Q: What chemical problem does this site on Plebeiobacterium sediminum thymidine kinase pose for a nanobody?

A: It mixes greasy side chains with charged ones and exposed loop backbone. A binder has to cover the greasy parts while compensating polar groups for the water they lose. All structures and binding effects here are inferred by computation, not observed.

Q: The target sequence is: MRVLALYGEPNIGKTTSLLLLYKKLLASGFVQVMGYYKRFSNGDIIDVLEKEGVLIGIVTLGDYVKGIKSLKYYLKKLKDAGCLKAVCAASKTTNKIQPLDHIKYYTYHLIIPKTIEIRKSKQLVINTNDANLIFNMI

The starting nanobody is: EVQLVESGGGLVQPGGSLRLSCAASDYTGNPPYQGWYRQAPGKGREFVAAISRSGRTYYADSVKGRFTISRDNSKNTVYLQMNSLRAEDTAVYYCAALYRGGGAVLYWGQGTQVTVSS

With each chain numbered sequentially, not by an antibody scheme, how do they meet?

A: The binder's framework residues Tyr37, Glu46 and Phe47 lie against the target's Asp80 to Gly82. Its CDR1 and CDR2 loops cover the target's Gly53, Leu55 and Leu84, while CDR3 meets Glu50 and the stretch from Gln32 to Met34.

Q: Each candidate applies substitutions to the working design, the best nanobody so far. What does Ser52Pro do?

A: It ranks higher and becomes the working design. This CDR2 position rests against the target's Gly53 with either residue. Elsewhere, the binder's Arg100 gains a hydrogen bond to the backbone of the target's Glu50, so the benefit may be indirect.

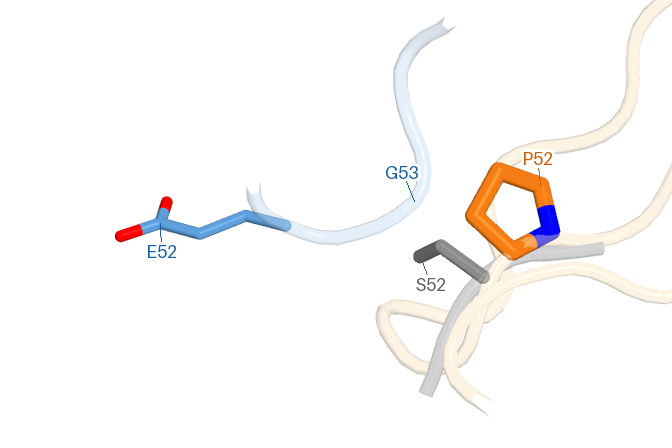
Ser52Pro beside the target's Glu52 and Gly53, with the old side chain gray, the new one orange and target residues blue. Throughout, dashed lines are the polar contacts of just the one model drawn; some don't hold up in repeat predictions, and the text doesn't count them.

Q: What about Val105Leu?

A: It comes out far behind in the prediction. In CDR3, valine only grazes the target's Met34, whereas leucine presses against it. The added contact does not explain the loss, though the longer side chain might strain the loop.

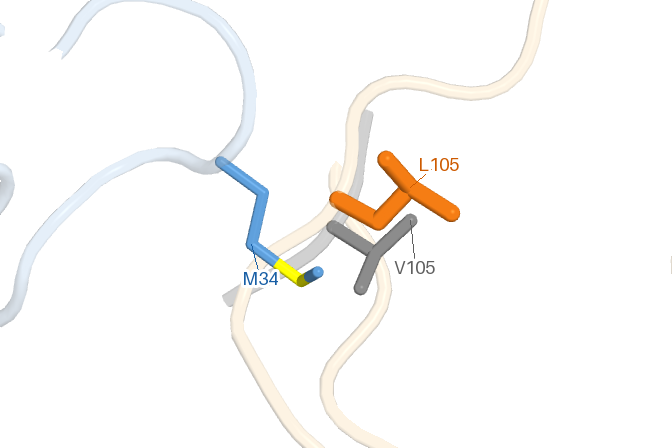
Val105Leu next to the target's Met34.

Q: How does Pro32Ser + Gly103Tyr fare?

A: The pair is predicted to stabilize the complex, and both are carried forward. In CDR1, a proline that skims the target's Glu50 and Gly53 becomes a serine hydrogen bonded to Glu50. In CDR3, tyrosine lies against the target's Gln32 and Met34, where glycine has no lasting contact. The binder's Arg100 trades its backbone bond with Glu50 for one with Gly29, and its Leu106 leaves the target's Val33. Neither substitution can be credited alone.

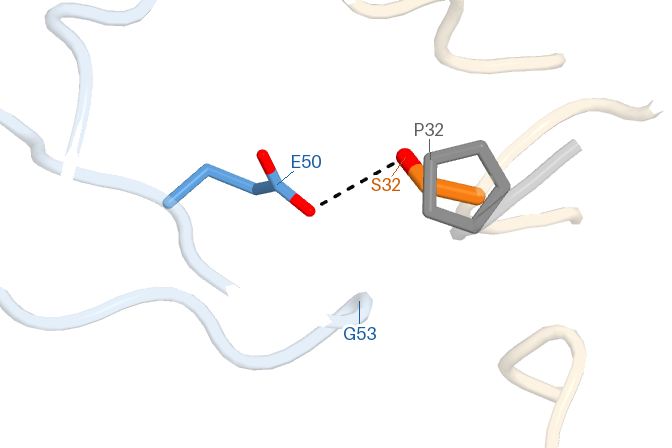
Pro32Ser with the target's Glu50 and Gly53.

Q: And Ser32Val + Tyr103Asn?

A: This candidate ranks far lower, and the prediction cannot place it reliably. Valine lacks the hydroxyl that bonds to the target's Glu50, and asparagine lacks the ring that covers Gln32 and Met34. Either change, or both, could be responsible.

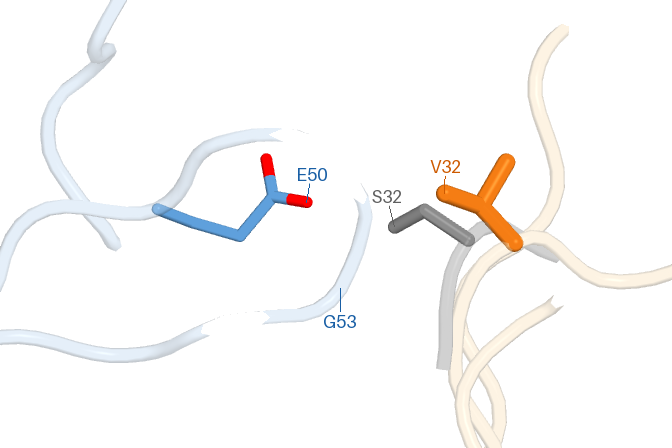
Ser32Val laid onto the earlier design's pose, near the target's Glu50 and Gly53.

Q: What happens with Arg100Leu?

A: The predicted effect is strongly negative, and no dependable binding mode emerges. This CDR3 arginine forms a salt bridge with the target's Glu50, bonds to the Gly29 backbone and leans on Val31. Leucine can supply neither polar interaction, which probably explains the loss.

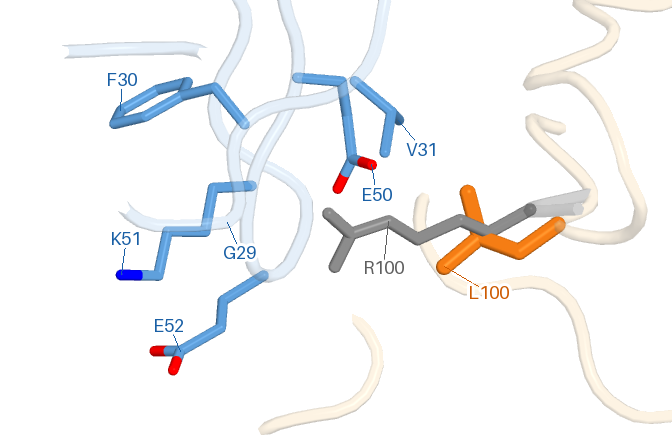
Arg100Leu amid the target's Gly29 to Val31 and Glu50 to Glu52.

Q: How does Arg100Gln + Leu106Asp compare?

A: It is far inferior by the score, with an uncertain placement. Glutamine can donate hydrogen bonds but has no charge to pair with the target's Glu50. Aspartate puts an acid where the CDR3 leucine only brushes the target's Tyr36. The missing salt bridge is a plausible cause, but the two effects cannot be separated.

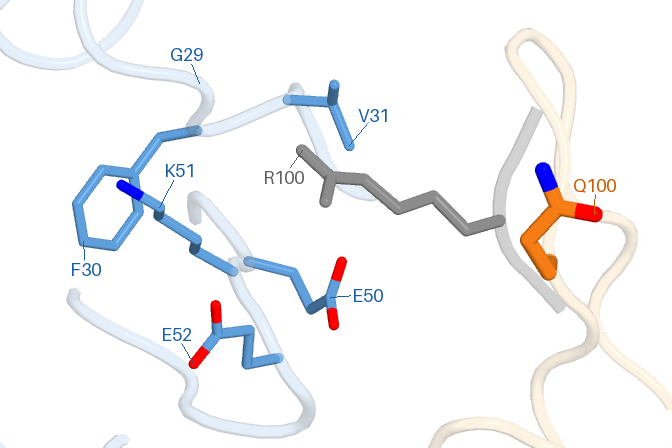
Arg100Gln laid onto the earlier design's pose, near the target's Gly29, Val31 and Glu50.

Q: What does Pro52His + Arg100Tyr give?

A: It is predicted to destabilize the complex severely, leaving its geometry unresolved. Histidine brings a larger ring to the spot against the target's Gly53, and tyrosine removes the charge that pairs with Glu50. This candidate alone cannot apportion the loss.

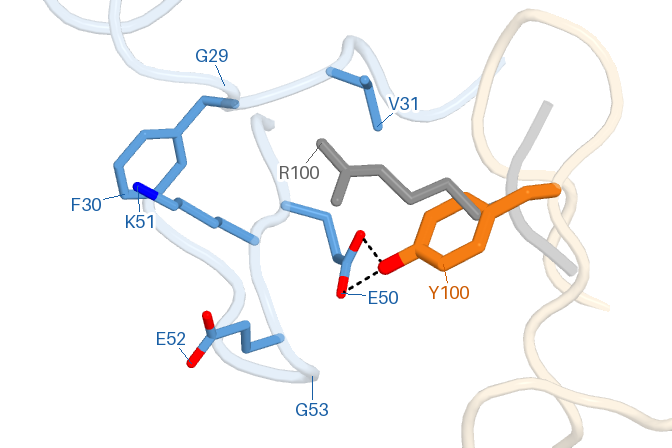
Arg100Tyr with the target's Gly29 to Val31 and Glu50 to Gly53.

Q: What about Tyr103Asp?

A: It falls far behind in the prediction, which finds no convincing fit. The ring that covers the target's Gln32 and Met34 gives way to a short acid. Since earlier designs manage with glycine here, lost packing may be only part of the cost: a negative charge probably sits poorly beside methionine.

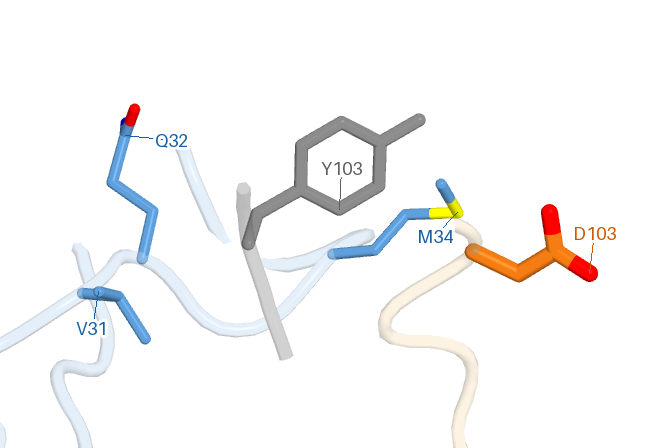
Tyr103Asp laid onto the earlier design's pose, beside the target's Val31, Gln32 and Met34.

Q: What does Tyr33Leu do?

A: It ranks about level, and tyrosine stays. Both side chains at this CDR1 position rest on the target's Gly53 and Leu55, which suggests that this packing needs no aromatic ring.

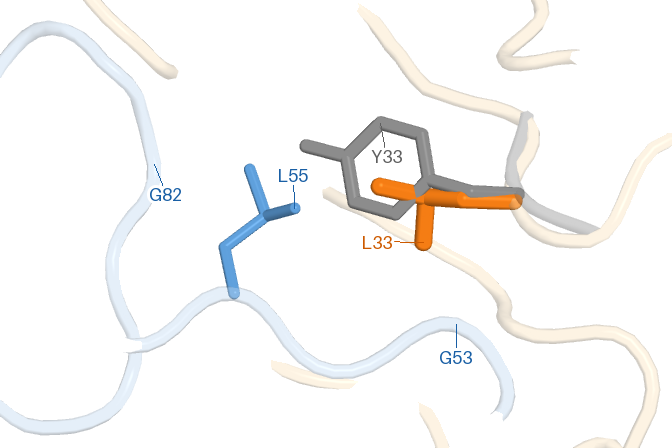
Tyr33Leu with the target's Gly53, Leu55 and Gly82.

Q: And Leu98Tyr?

A: It ranks much lower, with no trustworthy model of the complex. The CDR3 leucine sits against the target's Glu50, which also engages the binder's Ser32 and Arg100. A bulky ring may crowd that arrangement.

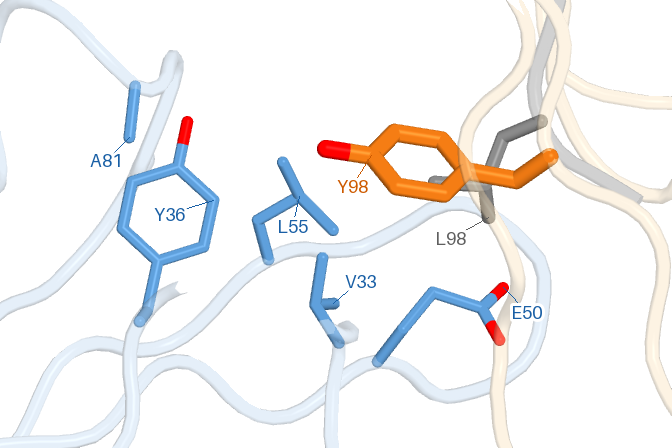
Leu98Tyr among the target's Val33, Tyr36, Glu50, Leu55 and Ala81.

Q: How does Tyr58Gln fare?

A: The predicted effect is negative. In the working design, this CDR2 tyrosine lies on the target's Leu84 and hydrogen bonds to the Gly53 backbone. Glutamine keeps the Leu84 contact but loses the bond, perhaps because it is shorter and more flexible.

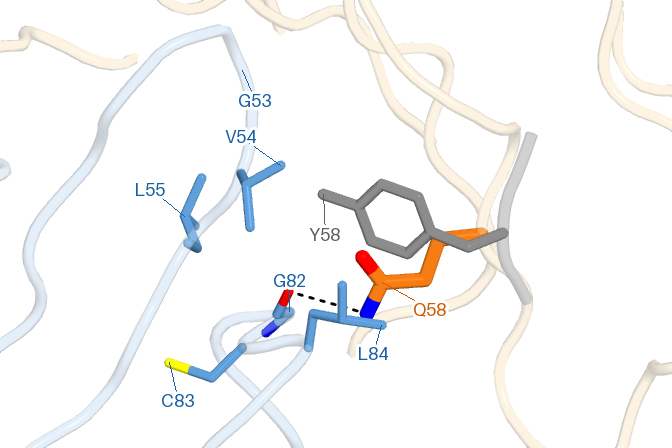
Tyr58Gln near the target's Gly53 to Leu55 and Gly82 to Leu84.

Q: What happens with Arg100Lys?

A: It is inferior by the score, though less so than the uncharged replacements. Lysine keeps the salt bridge and sits against the target's Glu50, but loses the Gly29 bond and the Val31 contact. Charge seems to do part of the job, with arginine's broad guanidinium group able to engage more partners.

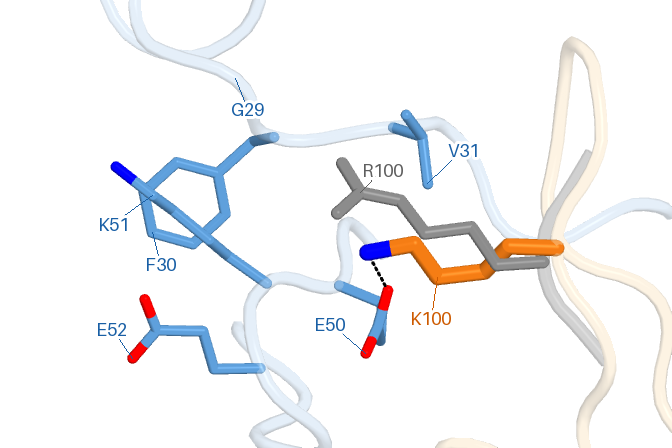
Arg100Lys near the target's Gly29, Val31 and Glu50.

Q: What about Arg100Tyr by itself?

A: A large destabilization of the complex is predicted, and the binder has no reliable placement. Tyrosine cannot reproduce the salt bridge to the target's Glu50. This substitution suffices to account for the result of Pro52His + Arg100Tyr, so the effect of histidine remains unknown.

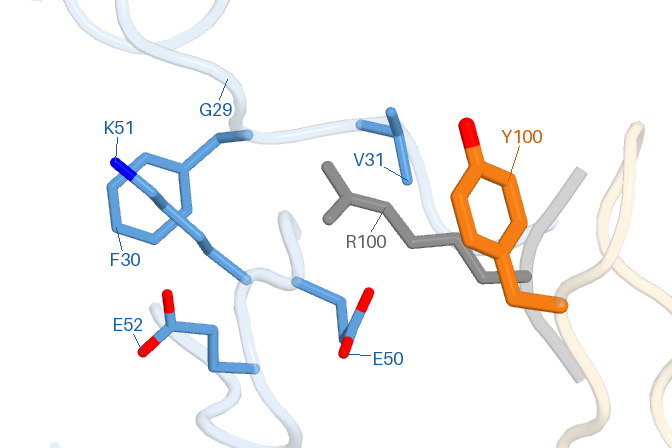
Arg100Tyr laid onto the earlier design's pose, near the target's Gly29, Val31 and Glu50.

Q: How does Leu98Ile compare?

A: It comes out behind in the prediction. Both residues touch the target's Glu50, so the contacts do not explain the difference. Taken with the tyrosine result, it suggests a position sensitive to shape, where even branching closer to the backbone has a cost.

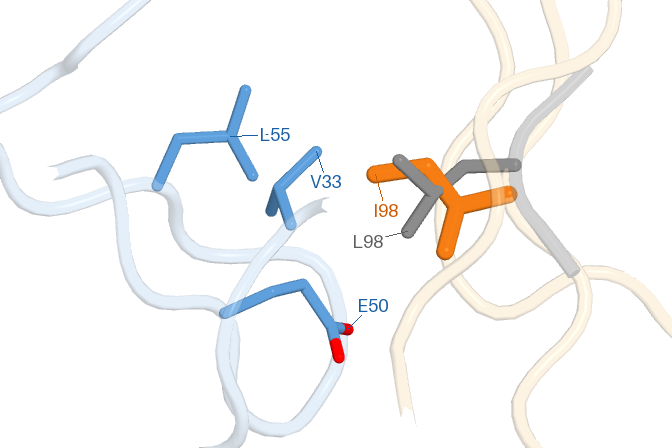
Leu98Ile with the target's Val33, Glu50 and Leu55.

Q: What does Tyr33Arg give?

A: The predicted effect is positive, and this becomes the working design. Arginine preserves the packing on the target's Gly53 and Leu55 and adds hydrogen bonds to the backbone of Gly53 and Gly82. Its stem appears to stand in for the ring while its tip reaches carbonyl oxygens. The binder's Arg100 also regains its bond to the Glu50 backbone.

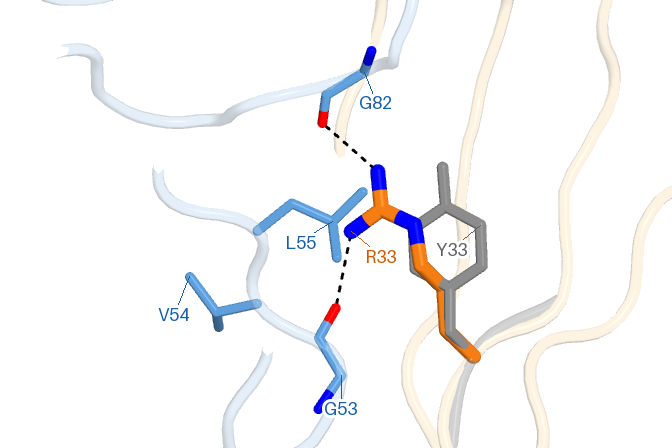
Tyr33Arg beside the target's Gly53, Val54, Leu55 and Gly82.

Q: And Arg33Lys?

A: It ranks far lower, without a credible bound arrangement. Lysine keeps the charge, but its single amino group may be unable to bridge the target's Gly53 and Gly82. Tyrosine and leucine are tolerated without those bonds, so the cost may come from burying a poorly satisfied charge.

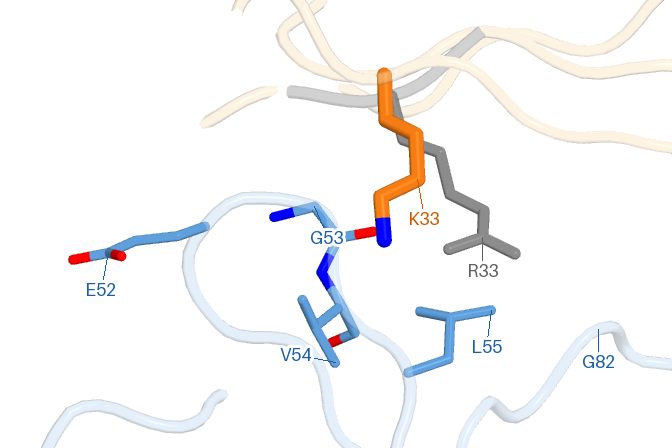
Arg33Lys laid onto the earlier design's pose, near the target's Glu52 to Leu55 and Gly82.

Q: What about Pro52Thr + Gly101Thr?

A: The predicted effect is roughly neutral, and neither is kept. Thr52 rests on the target's Gly53 as proline does. In CDR3, glycine's faint touch on the target's Val31 disappears with threonine. Both positions seem to allow some variation, unless opposing effects cancel.

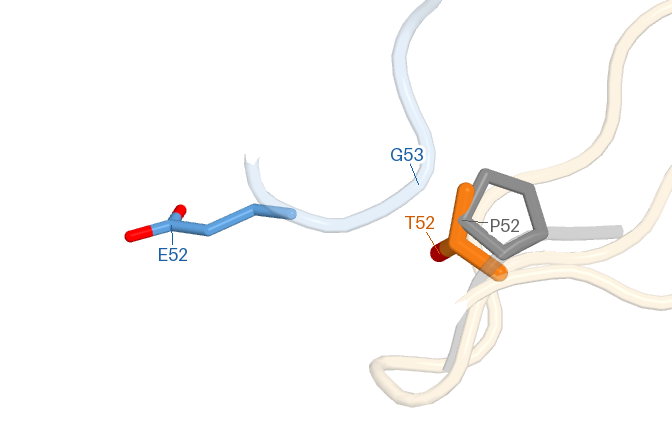
Pro52Thr beside the target's Glu52 and Gly53.

Q: Which design is best overall?

A: The one carrying Pro32Ser + Tyr33Arg + Ser52Pro + Gly103Tyr. It ranks far higher than the start, and its interface is predicted with confidence.

Its sequence is: EVQLVESGGGLVQPGGSLRLSCAASDYTGNPSRQGWYRQAPGKGREFVAAIPRSGRTYYADSVKGRFTISRDNSKNTVYLQMNSLRAEDTAVYYCAALYRGGYAVLYWGQGTQVTVSS

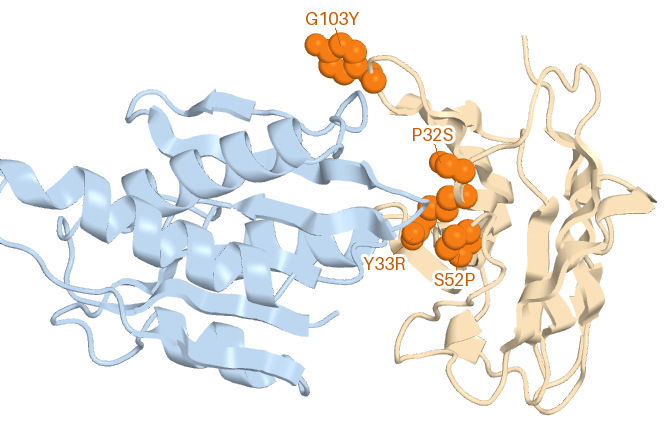
The whole final complex, with the target pale blue, the binder pale orange and side chains that differ from the start as orange spheres.

Q: What does this target want from a binder?

A: The predictions favor surrounding the target's Glu50 with the binder's Arg100 for a salt bridge, Leu98 for a close fit and Ser32 for a hydrogen bond. They favor arginine at binder position 33 to reach the backbone of the target's Gly53 and Gly82. Tyrosines at 58 and 103 cover the target's Leu84 and Met34 respectively, though the benefits of Ser32 and Tyr103 are only seen together. Compact residues suit binder positions 52 and 105, with proline and valine the choices here.

The binder's Ala104 makes backbone bonds with the target's Gln32 and Met34, while its Tyr37 and Phe47 hold Asp80 to Gly82. These positions go unvaried, as does the binder's Glu46, which sits close to the like-charged Asp80.

The predictions argue against losing the positive charge at binder position 100, using lysine for either arginine, reshaping Leu98, enlarging Val105, putting glutamine at 58 or placing an acid at 103.